Researcher: The target is a methyltransferase domain-containing protein from Carboxydocella.

Its sequence is: MAAVKSLLLLEPLFQREKVRRVLDYGAGTLRNTRYLLNRGYTVYITDLPAQLEKVAGQARTSGVKGILAVDELEDTSLCLDLVTCNFVFNIIEDEREKQRLLSNVWRNLRPGGLFLLDVAYRRPGSGRNTLTEEEIEARVIPAGFSRVAVICRGQTLTVLFRRVPLVATKMVS

The starting nanobody is: QVQLVETGGGLVQPGGSLRLSCTASGFISNIQGMTWYRQAPGKQRELVAVILVIDGTTNYTDSVRGRFTISRDNTKNMVYLQMNSLKPEDTAVYYCNVPQYNSWGQGTQVTVSS

Computed backbone of the complex, before any changes:
Amino acid sequence: MAAVKSLLLLEPLFQREKVRRVLDYGAGTLRNTRYLLNRGYTVYITDLPAQLEKVAGQARTSGVKGILAVDELEDTSLCLDLVTCNFVFNIIEDEREKQRLLSNVWRNLRPGGLFLLDVAYRRPGSGRNTLTEEEIEARVIPAGFSRVAVICRGQTLTVLFRRVPLVATKMVS
Amino acid sequence: QVQLVETGGGLVQPGGSLRLSCTASGFISNIQGMTWYRQAPGKQRELVAVILVIDGTTNYTDSVRGRFTISRDNTKNMVYLQMNSLKPEDTAVYYCNVPQYNSWGQGTQVTVSS
């Protein structure tokens, strides 16, 4: 699974950044969640309500710290160290839903926290559900992030972002 | 808590120009960027242009690159989209957006027809 490979590749960086508290955004069947728990992270999960209903029992017995639907995340500020989003962003077709995801991620990361994004890579003539690095960055950077690293592996593009700390500005009315 | 109002849409012939404006009000500190999206009838919204606040960096979707220009007036909290060489394919409702706060305007209609 490409998401597991990106986590393995970047775990030395997570250790240097003292990552402890993680949100698995689009947790699905909990594959990445269980991996993170086994590595000793504190893990929150989010997904659509219907998916969370299917996995809530397994999540609780695996030791997940919190289970929040995407709409519940709009009202939270969890001050997380890392959010992972593996093959979710590229399958969301609605730009308002992409925006909602980014806002949820930004609000729930601490300043300087990390956002790991895996997507299927778009090539000229590619089918649906792929994105280029430029398309990803055009959406993510203006939402309050800066790019840390880009890794292209086969048909998977991994981009690591950092939540930009708030910059003090003069109040403008 | 950012409120957005788009203006400047209208009917124009192919090859013509329009300038859209977006006025932002409410809490506007800490905004890293502003964007324009558009939505044609029966289609999903698509990203058109981005401007970053800190350094003015811009980016555009391929179909408008070279024809559209996004710009910002920091003194008036306004963002503009200058649309030149308009084509019928540019017909859409255009929306201004502040991605960081998931804030959208009501949109302004642009119609390009002969």

Modeller: Every structure and every shift in binding described here is a prediction, not a measurement.

Researcher: Numbering each chain sequentially, is the nanobody a worse binder after N to A at position 59?

Modeller: Yes, it is predicted to bind far worse, so N59 stays. This CDR2 residue rests against target E134 and hydrogen bonds to it. With alanine, no reliable binding arrangement emerges, possibly because a methyl group cannot replace the amide's bond to the carboxylate.

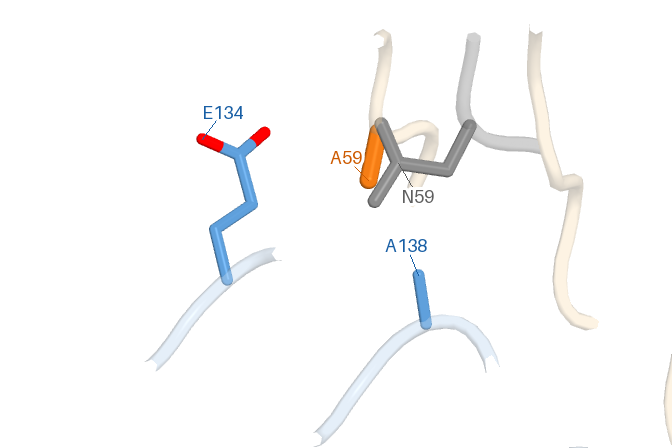
N to A at position 59, with the old side chain in gray, the new one in orange, and target E134 and A138 in blue. These views use one predicted model apiece and draw its polar contacts as dashes; the text goes by what most predictions agree on, which may be fewer bonds.

Researcher: Would Q to Y at position 32 be worth keeping?

Modeller: No, predicted binding declines. Binder Q32, in CDR1, lies against G144 in a target loop, while the tyrosine variant cannot be placed with confidence. Glycine lets a neighbour come close to the backbone, and an aromatic ring may be too bulky for that approach.

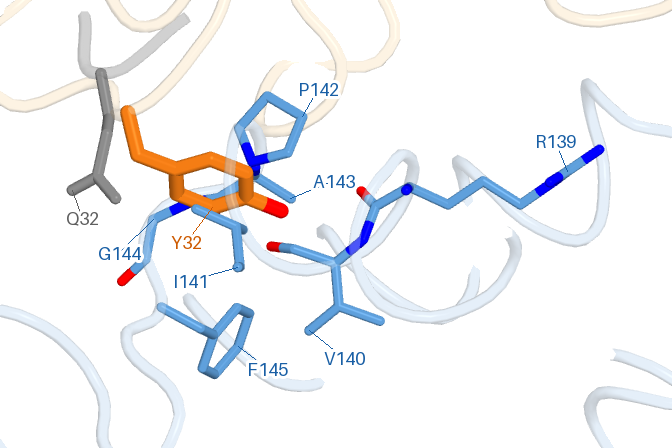
Q to Y at position 32, overlaid on the earlier pose beside target residues R139 to F145.

Researcher: Would a candidate with P to A at position 99 outcompete the starting design?

Modeller: No, it is expected to lose by a wide margin. Binder P99, in CDR3, touches target Q99, P142 and A143, bridging two helices. Alanine leaves the complex uncertain. Proline's ring probably both fills that space and holds the loop in shape.

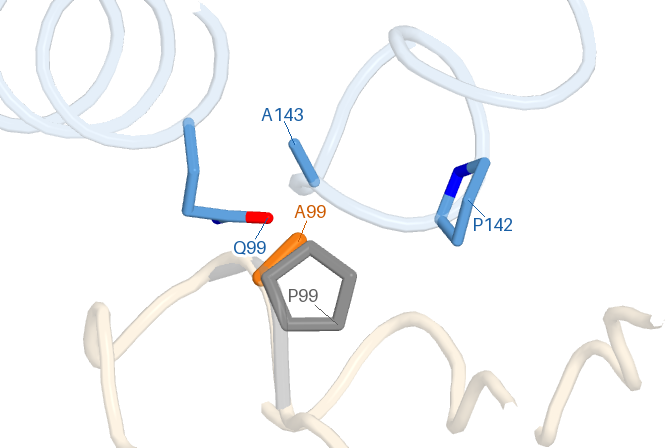
P to A at position 99, superimposed on the earlier pose with target Q99, P142 and A143.

Researcher: Is binding worse after T to S at position 35?

Modeller: Yes, it is modelled as worse. Binder T35, in CDR1, sits against target P142, and the serine variant has no dependable placement. Serine keeps the hydroxyl but drops the methyl group, which suggests that this small nonpolar contact matters.

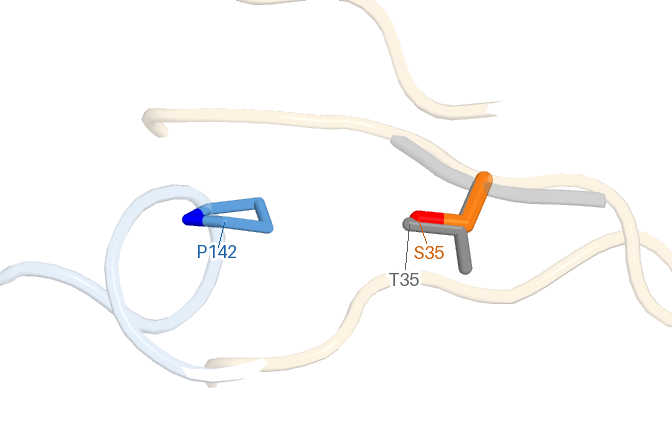
T to S at position 35, laid onto the earlier pose next to target P142.

Researcher: If L to I at position 52 were adopted, would it be worth keeping?

Modeller: Yes, predicted binding improves, making this the best design so far. Either side chain at this CDR2 position contacts target I141 and P142, though isoleucine's earlier branching may suit that hydrophobic patch better. Elsewhere, binder N97 gains a hydrogen bond to target Q99 and binder Y37 loses one to target E95, so the benefit may not be purely local.

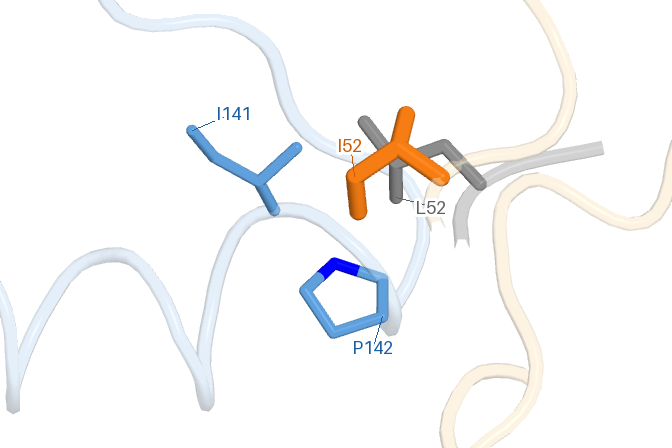
L to I at position 52, with target I141 and P142.

Researcher: Would adding T to M at position 35 outcompete that design?

Modeller: No, it would probably lose heavily. Threonine's contact with target P142 gives way to a complex too uncertain to interpret. Since the smaller serine also falls short, the site seems to need something close to threonine's size and branched shape.

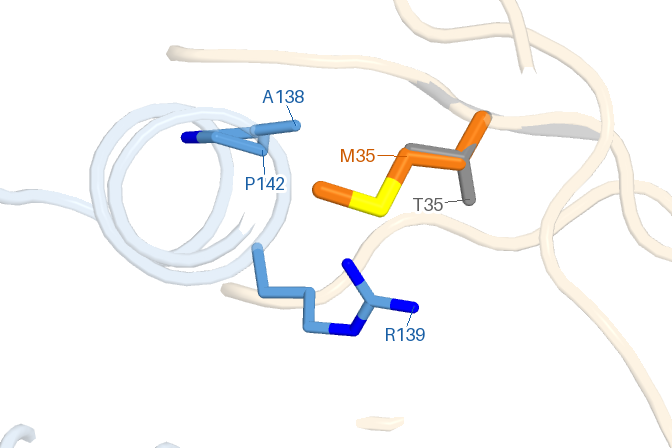
T to M at position 35, overlaid on the earlier pose near target A138, R139 and P142.

Researcher: Does N to R at position 97 make a worse binder?

Modeller: Yes, a far worse one in the prediction. Binder N97, in CDR3, hydrogen bonds to target Q99, whereas arginine yields no trustworthy arrangement. Its long, positive side chain may be hard to fit beside a target helix that already carries R96 and R100.

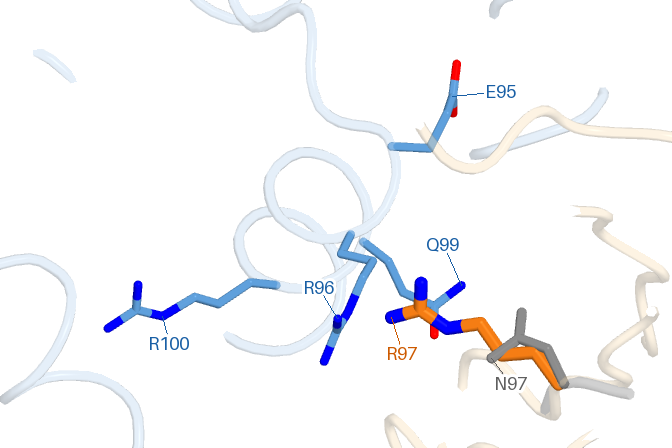
N to R at position 97, placed on the earlier pose with target E95, R96, Q99 and R100.

Researcher: Is Q to N at position 100 worth adopting?

Modeller: No, computed binding falls sharply. Binder Q100, in CDR3, lies against target W106 and A143, and with asparagine the binder's placement becomes doubtful. The amide is retained on a chain one carbon shorter, so reach is probably what is missing.

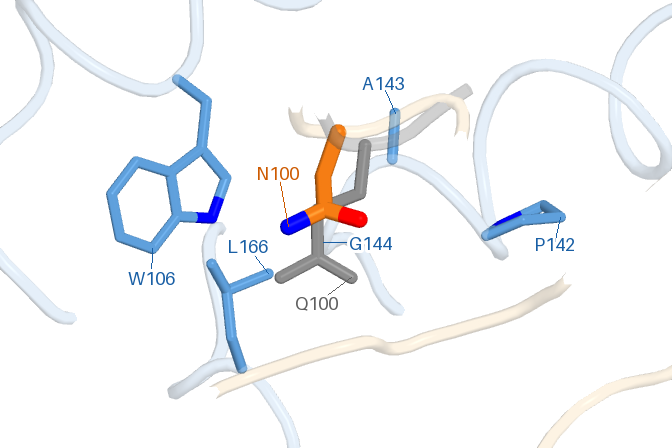
Q to N at position 100, with target residues including W106 and A143.

Researcher: Would P to M at position 99 beat the best design so far?

Modeller: No, it is predicted to fall far behind. Proline's contacts with target Q99, P142 and A143 have no reliable counterpart in this candidate. Methionine is nonpolar too, but long and flexible, so hydrophobicity alone seems insufficient.

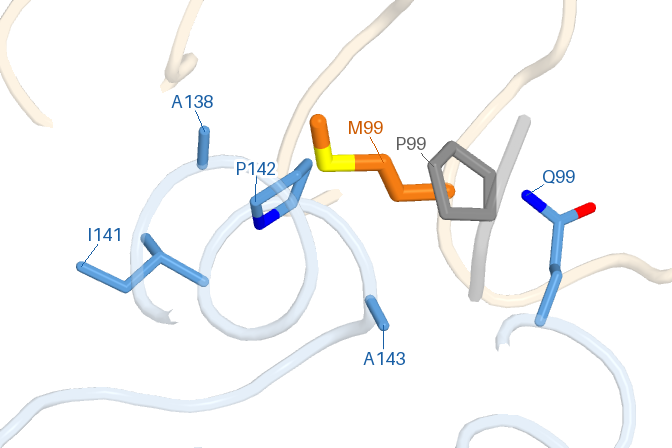
P to M at position 99, superimposed on the earlier pose near target Q99, P142 and A143.

Researcher: Is the binder worse with P to F at position 99?

Modeller: Yes, modelled binding is much worse, and no convincing complex forms. Phenylalanine has a ring, but it is probably too large for proline's place against target P142 and A143, and it does not lock the backbone.

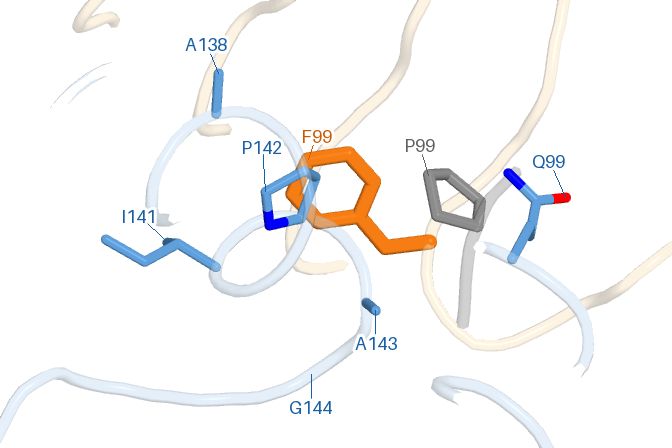
P to F at position 99, laid onto the earlier pose near target Q99, I141, P142 and A143.

Researcher: Would I to K at position 28 be worth keeping?

Modeller: No, predicted binding drops steeply. Binder I28, in CDR1, contacts target V172 in the starting design but only grazes target T169 in the best design so far. The lysine variant cannot be positioned reliably, and so faint a contact does not explain so large a loss.

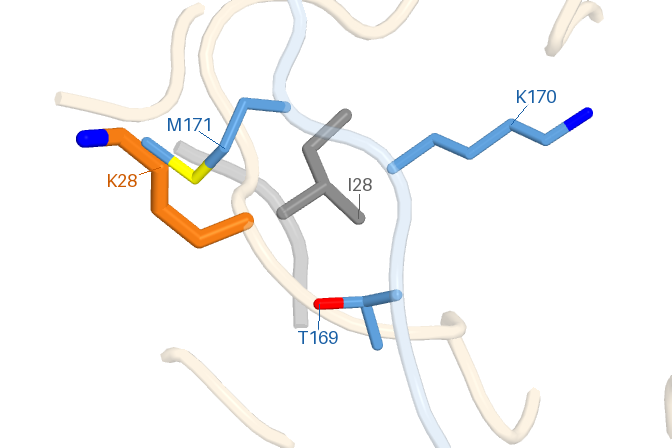
I to K at position 28, overlaid on the earlier pose with target T169, K170 and M171.

Researcher: Would Q to V at position 32 outcompete the best design so far?

Modeller: Yes, it is predicted to, and V32 is carried forward with I52. By this stage binder Q32 touches target P142 and G144 and hydrogen bonds to the backbone of target F145. Valine keeps only the G144 contact, so the contacts alone do not explain the gain. Given the tyrosine result, a compact side chain may sit more easily here.

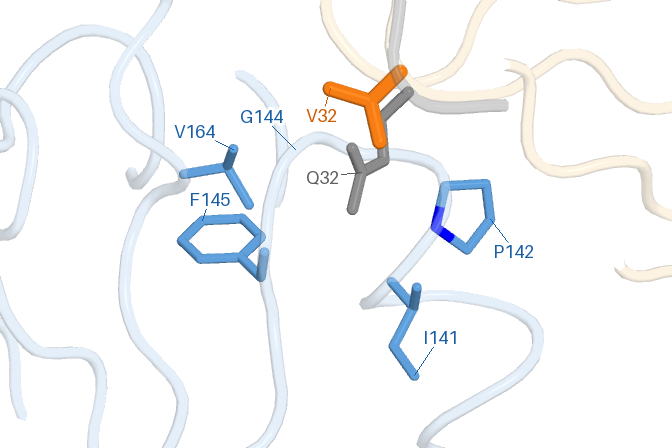
Q to V at position 32, with target residues including P142, G144 and F145.

Researcher: Is that design a worse binder after P to Q at position 99?

Modeller: Yes, it is expected to bind far worse. Glutamine offers no credible replacement for proline's fit against target Q99, P142 and A143. Small, flexible, aromatic and polar substitutes all lose, which points to proline's particular shape and backbone constraint.

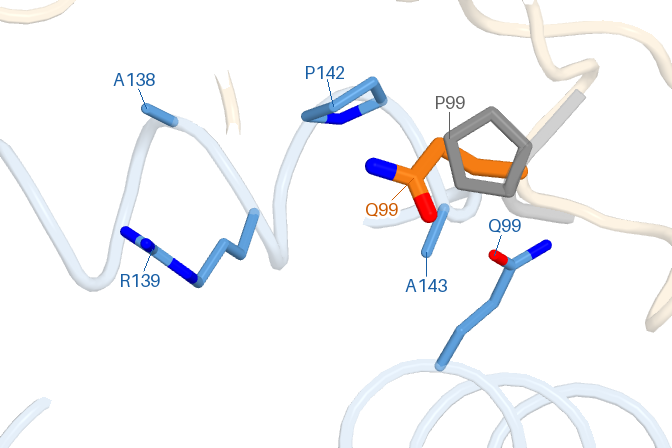
P to Q at position 99, with target residues including Q99, P142 and A143.

Researcher: Is N to T at position 97 worth keeping?

Modeller: Yes, computed binding improves, so T97 joins V32 and I52. Asparagine's hydrogen bond to target Q99 gives way to a glancing touch, and binder N30 loses its contact with target L166. These losses do not account for the improvement. Threonine, far smaller than arginine and well suited to a beta strand, may support the base of CDR3.

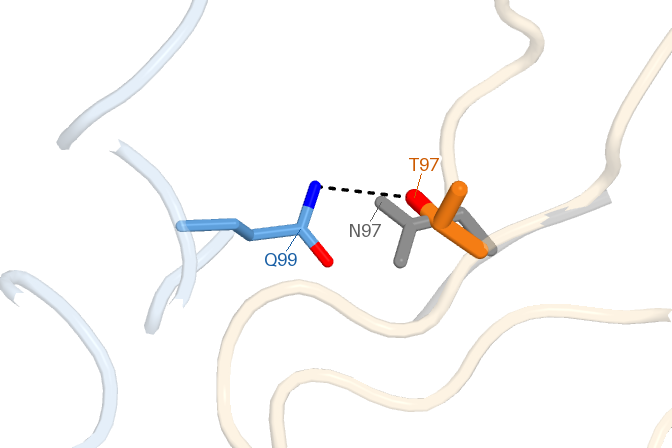
N to T at position 97, beside target Q99.

Researcher: Would adding T to F at position 35 give a stronger competitor for the target?

Modeller: No, a much weaker one is predicted. Threonine fits against target P142, whereas phenylalanine leaves the binding arrangement unresolved, perhaps through crowding. Together with serine and methionine, it suggests a narrow tolerance for size.

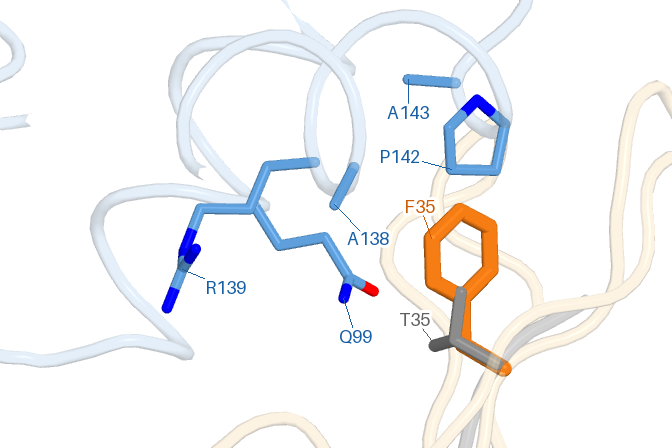
T to F at position 35, superimposed on the earlier pose near target A138, R139 and P142.

Researcher: Is binding worse after V to D at position 50?

Modeller: Yes, it is modelled as far worse. Binder V50, in CDR2, covers target A138 and P142, and the aspartate variant has no secure placement. Burying a carboxylate against these nonpolar side chains would probably strip away its water without supplying a partner.

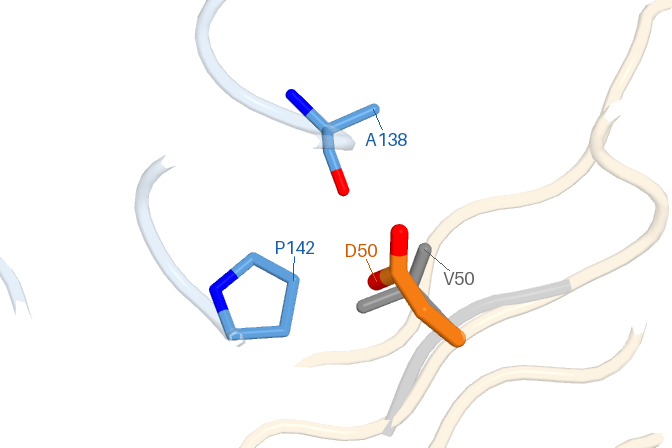
V to D at position 50, laid onto the earlier pose with target A138 and P142.

Researcher: If N to I at position 102 were adopted, would it be worth keeping?

Modeller: No, predicted binding declines greatly. Binder N102, in CDR3, contacts target Q99 and R100, while isoleucine meets target E74, R100 and S103. Binder N30, T97 and Q100 gain contacts with target L166, Q99 and G144 respectively, but binder T35 loses target P142 and binder P99 loses target Q99. The interface appears to shift, trading central contacts for less useful ones.

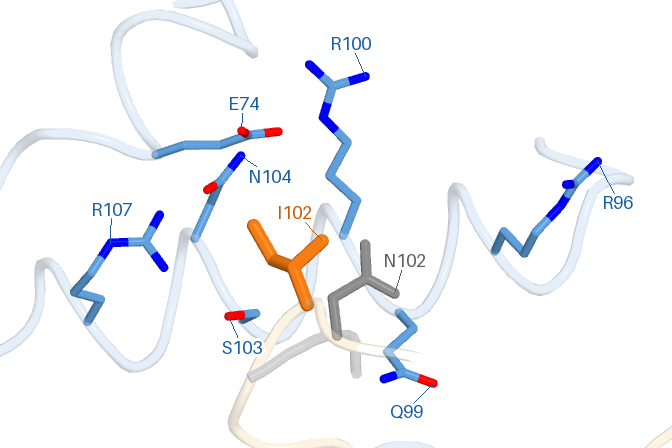
N to I at position 102, with target residues including E74, Q99, R100 and S103.

Researcher: Which design is best overall?

Modeller: The one combining L to I at position 52, Q to V at position 32 and N to T at position 97. It is predicted to bind far better than the start, with a confidently modelled interface.

Its sequence is: QVQLVETGGGLVQPGGSLRLSCTASGFISNIVGMTWYRQAPGKQRELVAVIIVIDGTTNYTDSVRGRFTISRDNTKNMVYLQMNSLKPEDTAVYYCTVPQYNSWGQGTQVTVSS

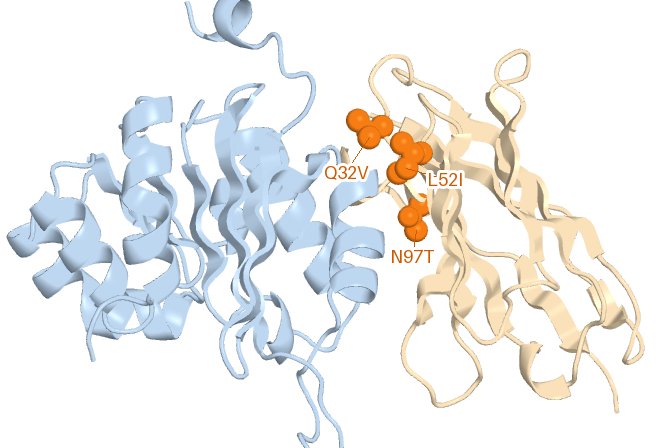
The whole final complex, with the target in pale blue, the binder in pale orange and the side chains that differ from the start as orange spheres.

Researcher: What does this target want from a binder?

Modeller: The predictions favor a close, largely nonpolar fit around target P142, supplied by binder T35, V50, I52 and P99, with a backbone hydrogen bond from binder G33. They also favor compact, branched residues at binder positions 32 and 97, even at the cost of hydrogen bonds.

In CDR3, they prefer glutamine's reach at position 100, which joins binder Y101 against target W106, and polar asparagine at 102 beside target Q99 and R100. The binder's framework contributes too, though no change probes it: Y37 again hydrogen bonds to target E95 in the final design, L47 meets target A138 and R139, and W104 meets target R96 and Q99.

On the binder, the predictions argue against replacing P99, shrinking or enlarging T35, shortening Q100, or putting tyrosine at 32, aspartate at 50, arginine at 97 or isoleucine at 102. They also favor keeping I28 and N59, although neither is among the final design's main contacts.